Our target is an RNA-binding S4 domain-containing protein from a Chitinophagaceae bacterium.

Target sequence: MEKEKLRLDKYLWAIRLFKTRSQAGDACDNGKVKFNRENTKASRSVQVGDEYEVKTENKRWVIKVTGLLFKRVQYIDAIKFYTDITPPEELDRIQFQAAVFHTGKRMSKQGRPSKKDKRDLDSFMDI

Starting binder sequence: QMTEAERRREALLLAMMVFWLRVVRRSQRILRFLQREIRKARRRVRRGGGEARQELRALRENYRVQQEVGAMYRARLQELVAQFKELRRRARQQ

Backbone model:
Amino acid sequence: MEKEKLRLDKYLWAIRLFKTRSQAGDACDNGKVKFNRENTKASRSVQVGDEYEVKTENKRWVIKVTGLLFKRVQYIDAIKFYTDITPPEELDRIQFQAAVFHTGKRMSKQGRPSKKDKRDLDSFMDI
Amino acid sequence: QMTEAERRREALLLAMMVFWLRVVRRSQRILRFLQREIRKARRRVRRGGGEARQELRALRENYRVQQEVGAMYRARLQELVAQFKELRRRARQQ
């Protein structure tokens, strides 16, 4: 009995890194997805434990496959099937560039501290 | 009084701290979610099933990795806070 193969493009779509399966496939074909630091095919059979670099519109992800997922689920449920292991340095670099662009000018709503943010930061600074 | 350069650096540090605070909160929410899923999976394992054992093993590994990543996120936030405190300390001495 053959085990069902899970294609990489289907997996990436199912965990919601891409809105459509076609977009996931295009990402593989255009070198936006790497396995072992090398470009990889949309048709690659996904295995638990695989680590992928995935460049999406807003972020360069590094993910570890923790479970095979054959159908698209909601964001919270998708978390069970992969771990985001993107290095903090990558997140820091992206945010630093965005923050420098806006320094001295109006910050976007997303960058403006909320009331809760201010409370939590004040508490954290008392350490 | 703070110089213009110091004000710009302070604004940058605040923006970075807000970002990292929100990253830390998200990591904590993910950990709580995984903990609930682990409890559910443990109940299924008690009812029997190799698939439930595999699921539980995967959830526990996911939780462990997310804890490690979360610790790195908290460490980065702490570094930024230390830089912010030092900037304010020096500004008061001027």

Every structure and outcome here is a computed prediction, not a measurement, and real binding may differ.

## Mutant 1: position 19

We begin with phenylalanine 19 to leucine, in the binder's first helix. Predicted binding is about the same as for the starting design, which remains our reference, the best design so far. The phenylalanine ring rests against the target's Leu91 and Gln95. Leucine keeps Gln95 and trades Leu91 for Ala98 and Ala99, apparently an even exchange.

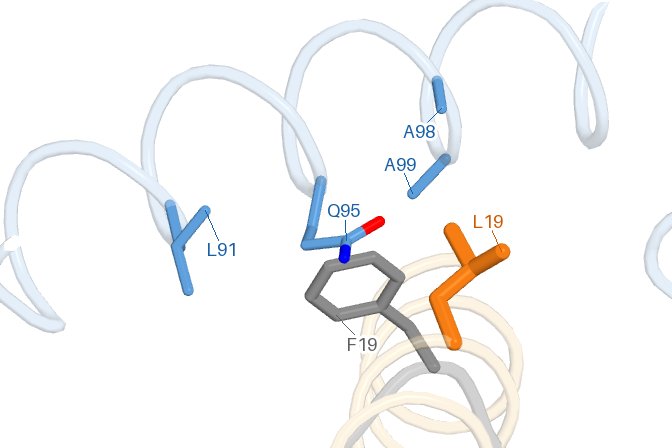
Phenylalanine 19 to leucine, with the old side chain in gray, the new one in orange, and target residues Leu91, Gln95, Ala98 and Ala99 in blue. Only one of the repeated predictions is pictured each time, with dashes for its possible hydrogen bonds; only those that persist from model to model count as bonds in the text.

## Mutant 2: positions 72 and 73

In the second helix, we have methionine 72 to phenylalanine and tyrosine 73 to aspartate. Predicted binding is far weaker, and both are dropped. The original side chains cover the target's Pro88, with tyrosine also reaching Leu91. A charge would plausibly suit this nonpolar patch poorly, but the mutant cannot be placed reliably on the target, and we cannot separate the two mutations.

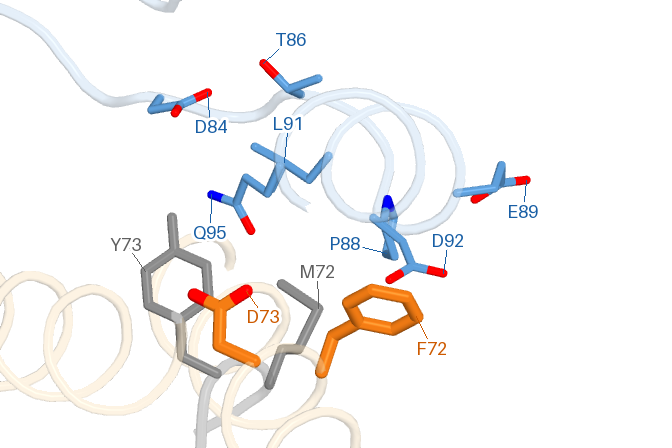
Tyrosine 73 to aspartate and methionine 72 to phenylalanine, with target residues including Thr86, Pro88 and Leu91.

## Mutant 3: positions 15 and 20

Back in the first helix, alanine 15 to glutamine and tryptophan 20 to histidine make predicted binding much weaker, so the reference stands. The binder's Ala15 only grazes the target, whereas its Trp20 lies across target residues Pro88, Leu91 and Asp92, hydrogen bonding to the last. Losing that broad ring is a possible cause, though there is no trustworthy mutant complex to inspect and the glutamine may contribute.

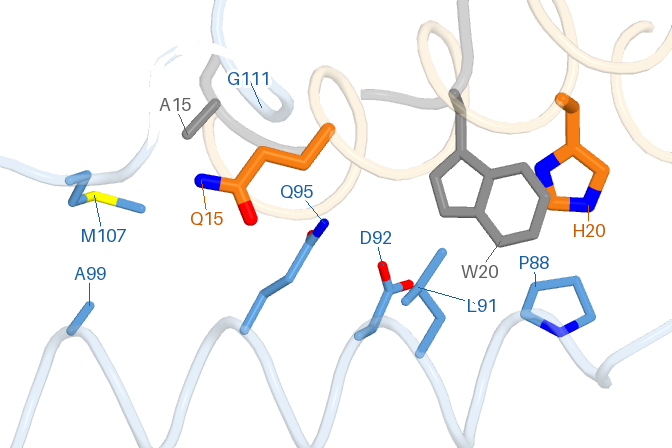
Tryptophan 20 to histidine and alanine 15 to glutamine, with target residues including Pro88, Leu91, Asp92 and Ala99.

## Mutant 4: position 33

Next is phenylalanine 33 to leucine, further along the first helix. Predicted binding is weaker, and we keep phenylalanine. Its ring spans the target's Ile76, Ile79 and Lys80, while leucine reaches only the isoleucines. The larger, flatter side chain probably covers this patch better, including the hydrocarbon stem of the lysine.

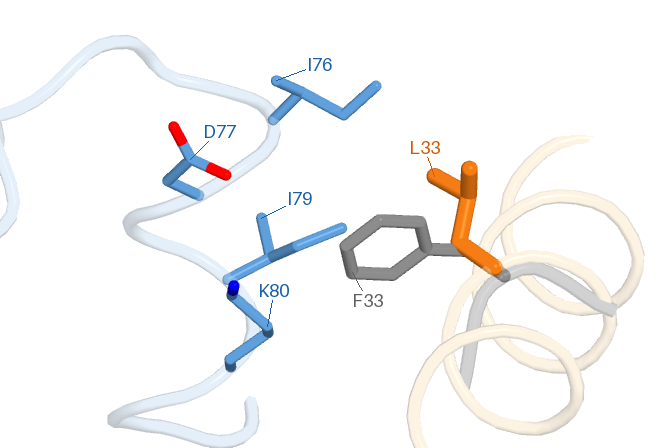
Phenylalanine 33 to leucine, beside the target's Ile76, Asp77, Ile79 and Lys80.

## Mutant 5: positions 18 and 77

Now each helix changes, with valine 18 to glutamate and leucine 77 to isoleucine. Predicted binding hardly moves, and neither is kept. Glutamate gives up valine's contact with the target's Pro113 and sits near the like-charged Asp117, which loses its salt bridge to the binder's Arg22. Isoleucine, like leucine, meets the target's Phe124. The contacts don't explain why the losses cost so little.

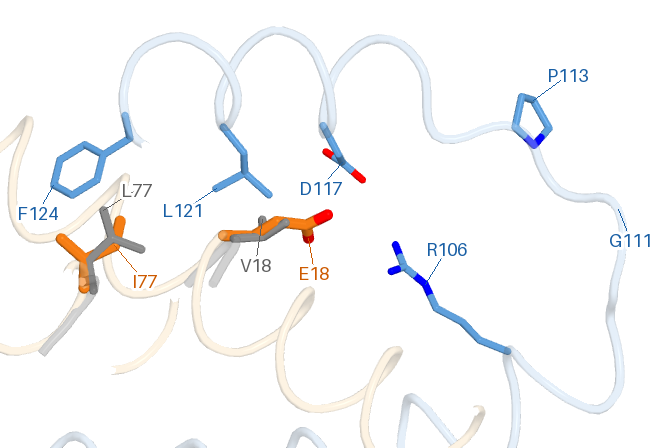
Valine 18 to glutamate and leucine 77 to isoleucine, with target residues including Pro113, Asp117 and Phe124.

## Mutant 6: position 61

With glutamate 61 to aspartate, in the second helix, predicted binding is essentially unchanged, as is the reference. Glutamate forms a salt bridge with the target's Lys64, and the shorter aspartate makes no lasting contact. The bridge seems to contribute little, as is common where water competes for the charges.

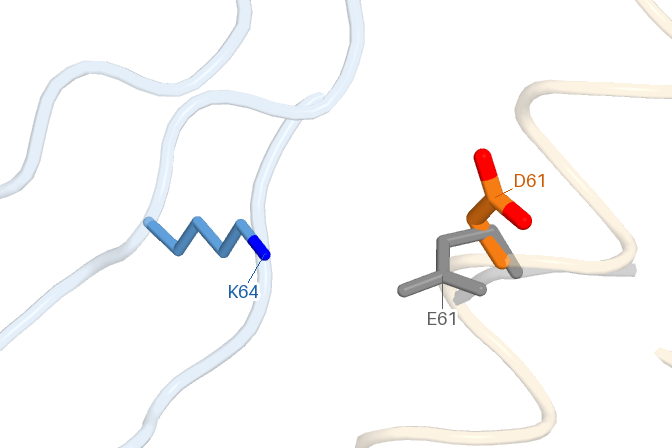
Glutamate 61 to aspartate, with the target's Lys64.

## Mutant 7: position 58

One turn away, we take alanine 58 to methionine. Predicted binding is stronger, and this mutant becomes the reference. Alanine scarcely reaches the target's Thr66, but the long, flexible methionine settles against Gly67 and Phe81, probably filling unused space. Nearby, the binder's Asn62 gains hydrogen bonds to the target's Thr66 and the backbone of Lys80, which may also help.

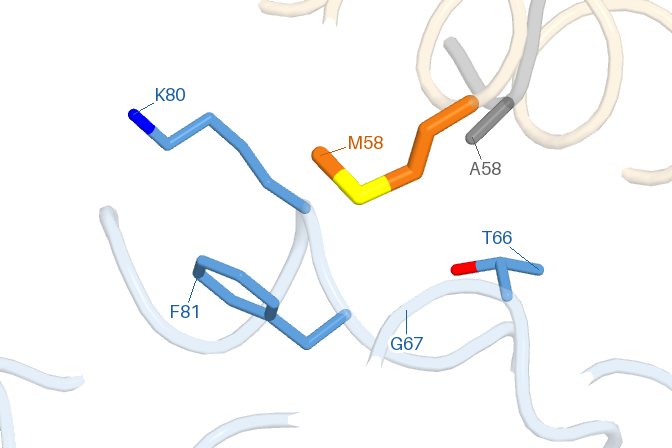
Alanine 58 to methionine, among the target's Thr66, Gly67, Lys80 and Phe81.

## Mutant 8: position 66

Glutamine 66 to tyrosine, also in the second helix, gives weaker predicted binding and is set aside. Glutamine only brushes the target's Thr83 and Asp84; tyrosine leans on the first and hydrogen bonds to the backbone of the second. Meanwhile, the binder's Tyr73 loses its hydrogen bond to the backbone of target Thr86. Perhaps the bulky ring makes its own contacts at its neighbors' expense.

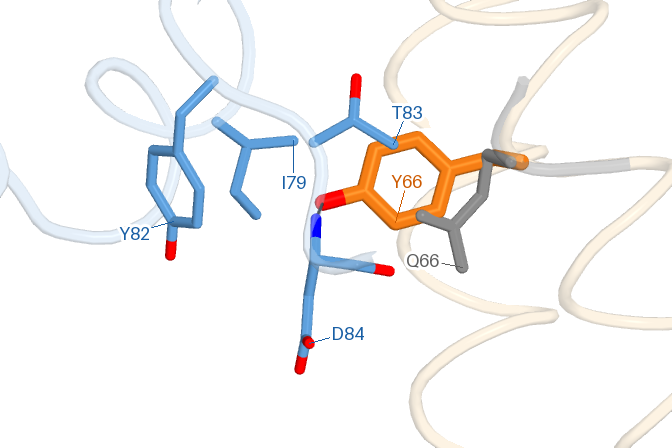
Glutamine 66 to tyrosine, near the target's Ile79, Tyr82, Thr83 and Asp84.

## Mutant 9: position 69

A turn further on comes valine 69 to aspartate. Predicted binding is far weaker, so valine stays. Valine sits against the target's Ile85, which aspartate hardly reaches, and the binder's Tyr73 also loses its hold on target Thr86 and Leu91. The likely problem is a charge, which prefers water, facing a nonpolar surface.

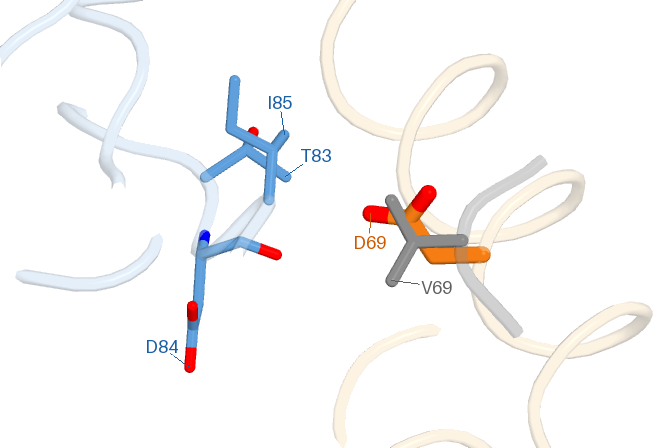
Valine 69 to aspartate, with the target's Thr83, Asp84 and Ile85.

## Mutant 10: positions 12 and 72

Here we pair leucine 12 to isoleucine with methionine 72 to valine. Predicted binding stays level, and neither carries forward. Early in the first helix, isoleucine retains leucine's contacts with the target's Phe96, Ala99 and Val100 and adds Thr103. Valine still touches the target's Pro88. Both sites appear to accept another nonpolar shape.

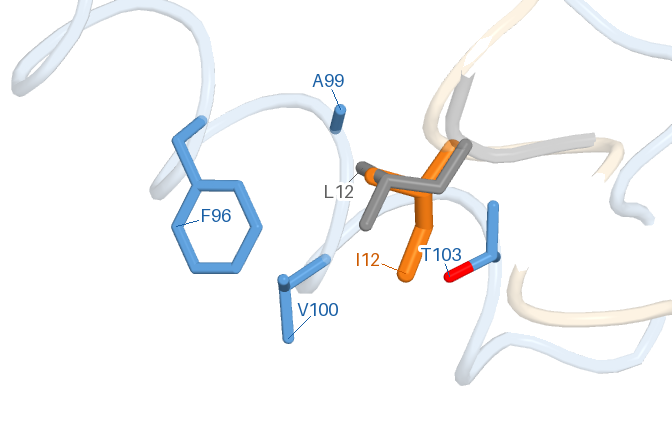
Leucine 12 to isoleucine, with the target's Phe96, Ala99, Val100 and Thr103.

## Mutant 11: position 19

Phenylalanine 19 to leucine returns, now in the binder carrying Met58. There is no appreciable change in predicted binding, and the reference holds. Leucine again exchanges the target's Leu91 for Ala98 and Ala99 while keeping Gln95, suggesting that either hydrophobic side chain can serve along this target helix.

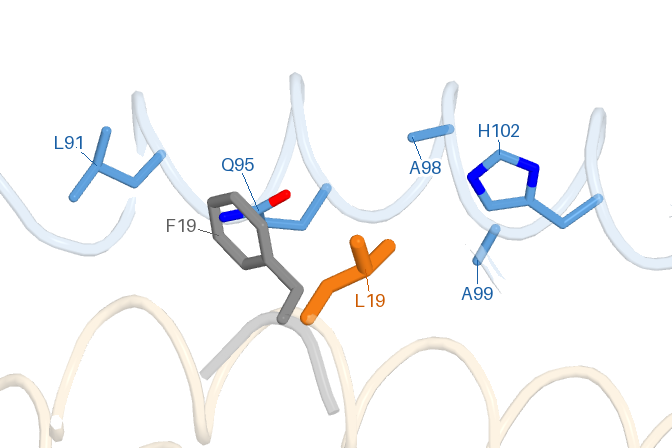
Phenylalanine 19 to leucine, with the target's Leu91, Gln95, Ala98, Ala99 and His102.

## Mutant 12: positions 21 and 77

Leucine 21 to alanine and leucine 77 to threonine leave predicted binding about where it was, and neither is adopted. Alanine loses the target's Asp117 and Asp120 but keeps Leu121, and threonine still meets Phe124. The binder's Met17 and Val24 pick up contacts with target Leu121 and Phe124, respectively, which may compensate for the smaller side chains.

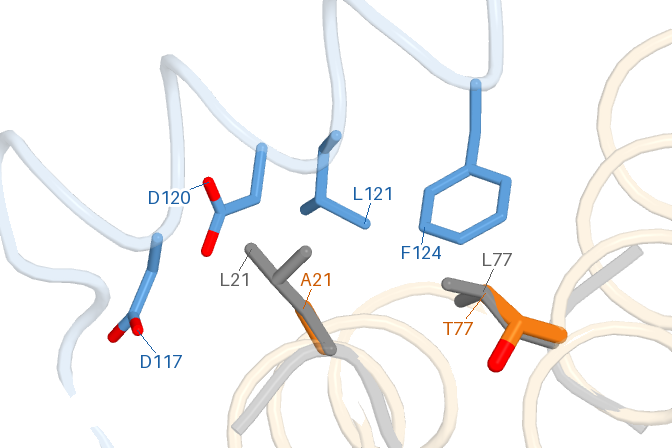
Leucine 21 to alanine and leucine 77 to threonine, with the target's Asp117, Asp120, Leu121 and Phe124.

## Mutant 13: position 18

For valine 18 to isoleucine, predicted binding is comparable, so we stay with the reference. Both branched side chains reach from the first helix to the target's Pro113, and isoleucine's extra carbon finds no new partner.

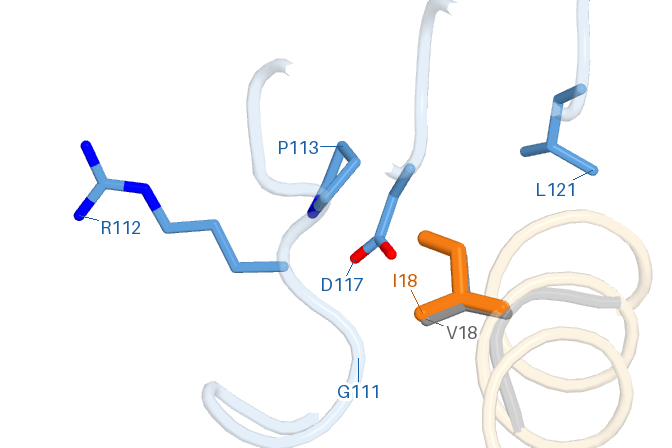
Valine 18 to isoleucine, with target residues including Arg112, Pro113 and Asp117.

## Mutant 14: positions 22 and 69

This mutant combines arginine 22 to lysine with valine 69 to tyrosine. Predicted binding is much the same, and neither is retained. Lysine keeps the positive charge but loses arginine's salt bridge to the target's Asp117. Tyrosine preserves contact with target Ile85, hydrogen bonds to its backbone and reaches Pro88.

The binder's Tyr73 loses the same contacts as in mutant 9, which points to the aspartate itself as the trouble there. Position 69 seems to accept bulk, although gains and losses could be cancelling in this pair.

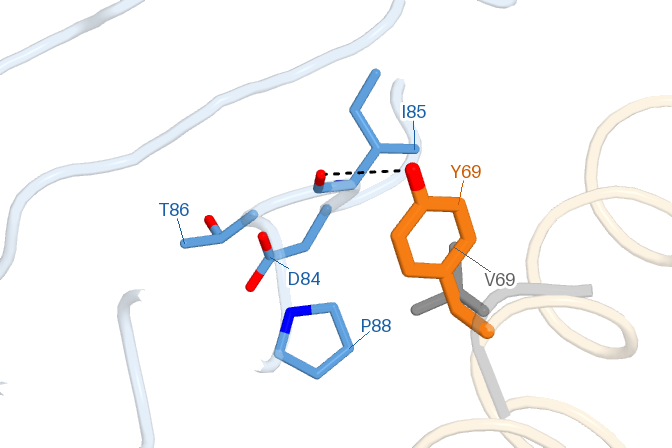
Valine 69 to tyrosine, beside the target's Asp84, Ile85, Thr86 and Pro88.

## Mutant 15: positions 12 and 61

Now take leucine 12 to phenylalanine and glutamate 61 to phenylalanine. Together they give stronger predicted binding, and both enter the reference. The binder's Phe12 keeps the target's Phe96 and Ala99 but loses Val100. At position 61, the salt bridge to target Lys64 gives way to a ring lying against Val48, Gly49 and Thr66. Covering that uncharged surface is an attractive explanation, but neither mutation is tested alone.

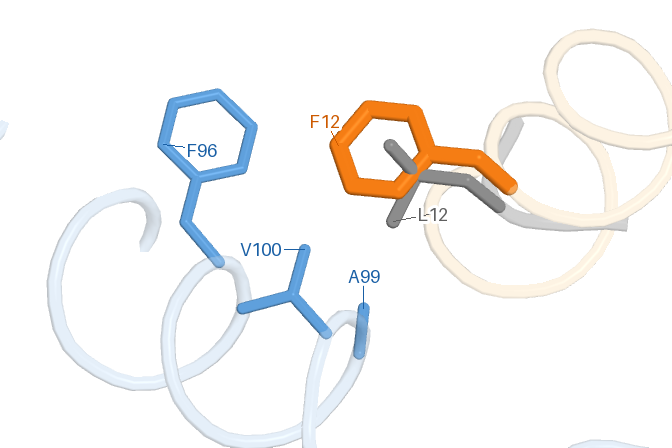
Leucine 12 to phenylalanine, with the target's Phe96, Ala99 and Val100.

## Mutant 16: positions 20 and 65

After tryptophan 20 to tyrosine and valine 65 to asparagine, predicted binding roughly matches the reference, which we keep. Tyrosine reproduces tryptophan's contacts with the target's Pro88, Leu91 and Asp92, including the hydrogen bond, and also bonds to the Pro88 backbone. Asparagine holds target Thr83 but lets go of Lys64. Another large aromatic hydrogen bond donor appears able to do the job at position 20.

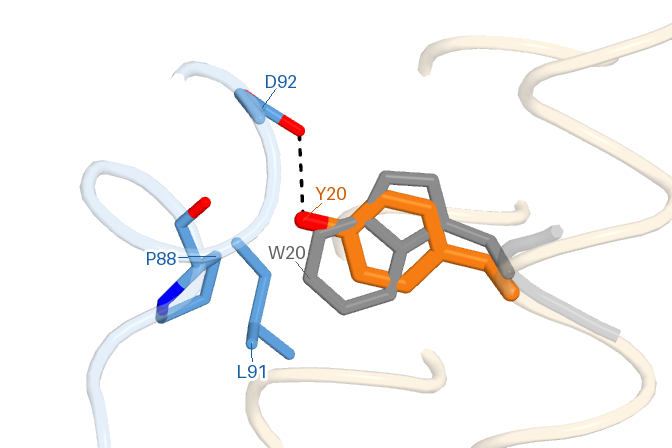
Tryptophan 20 to tyrosine, with the target's Pro88, Leu91 and Asp92.

## Mutant 17: positions 25 and 55

Arginine 25 to glycine comes with glutamate 55 to tryptophan. Predicted binding is little changed, and the pair is left behind. Glycine gives up arginine's salt bridges to the target's Asp117 and Asp120 and its hydrogen bond to the Lys116 backbone. On the second helix, tryptophan lies against target Lys80 and Phe81, where glutamate only skimmed Lys80. These effects may offset each other, or both may be small.

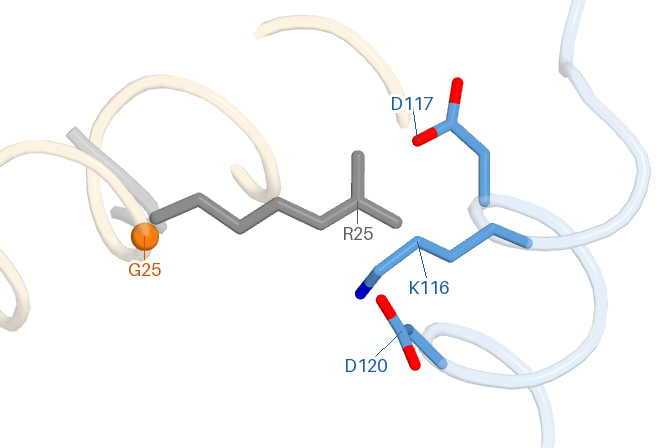
Arginine 25 to glycine, with the target's Lys116, Asp117 and Asp120.

## Mutant 18: positions 9 and 66

With arginine 9 to glutamate and glutamine 66 to tyrosine, predicted binding is far weaker, and we keep neither. Position 9, in the first helix, has no persistent target contact in either form, and both residues at 66 touch the target's Thr83. The binder's Met58 loses target Lys80, but that hardly explains so large a drop. Tyrosine is suspect from mutant 8, though the charge reversal may matter too.

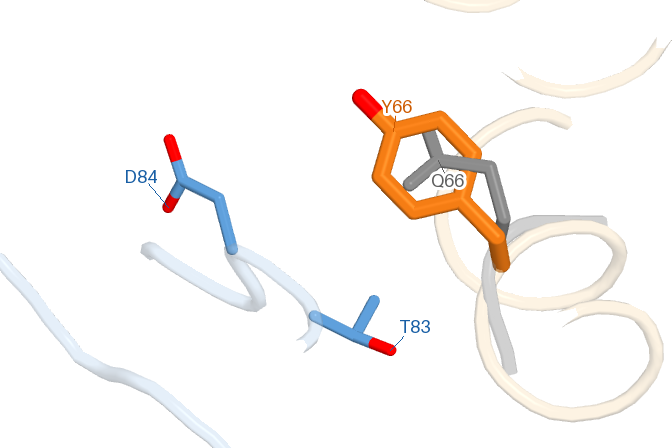
Glutamine 66 to tyrosine, beside the target's Thr83 and Asp84.

## The resulting design and the target's preferences

The best design overall is mutant 15, carrying alanine 58 to methionine, leucine 12 to phenylalanine and glutamate 61 to phenylalanine. Its predicted binding is far stronger than the starting design's, and its interface is modelled with confidence.

Final binder sequence: QMTEAERRREAFLLAMMVFWLRVVRRSQRILRFLQREIRKARRRVRRGGGEARQELRMLRFNYRVQQEVGAMYRARLQELVAQFKELRRRARQQ

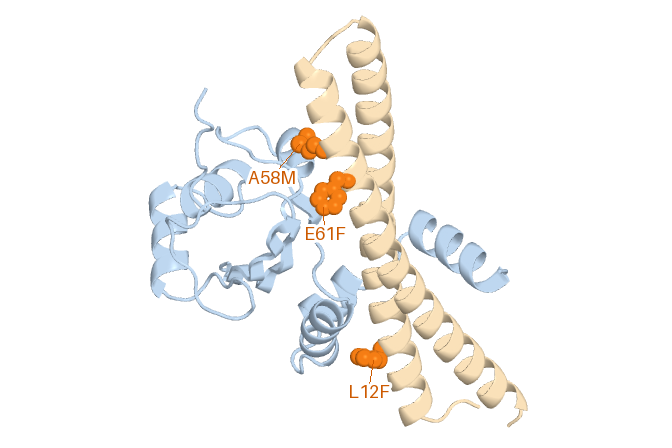
The whole final complex, with the target in pale blue, the binder in pale orange, and side chains that differ from the start as orange spheres.

So what does this target want? The predictions favor broad nonpolar coverage from both binder helices. The clearest cases, each isolated by a single mutation, are methionine at 58 against the target's Gly67 and Phe81, phenylalanine at 33 across its Ile76, Ile79 and Lys80, and a hydrophobic side chain at 69 against its Ile85. Phenylalanines at binder positions 12 and 61 are favored as a pair.

Around the target's Pro88, Leu91 and Asp92, the predictions support tryptophan or tyrosine at binder position 20, methionine or valine at 72, and tyrosine at 73, though that evidence comes from paired mutations. The binder's Asn62 supplies hydrogen bonds to the target's Thr66, Thr83 and nearby backbone, but its importance is untested. Binder positions 18, 19, 21 and 77 are more forgiving, and the salt bridges from 22, 25 and 61 can each disappear without weaker predicted binding in the mutants we have seen.

The predictions argue against aspartate at binder position 69, leucine at 33 and tyrosine at 66. They also disfavor phenylalanine at 72 with aspartate at 73, and glutamine at 15 with histidine at 20. Added bulk appears to pay where it reaches uncovered target surface while leaving the neighboring fit intact.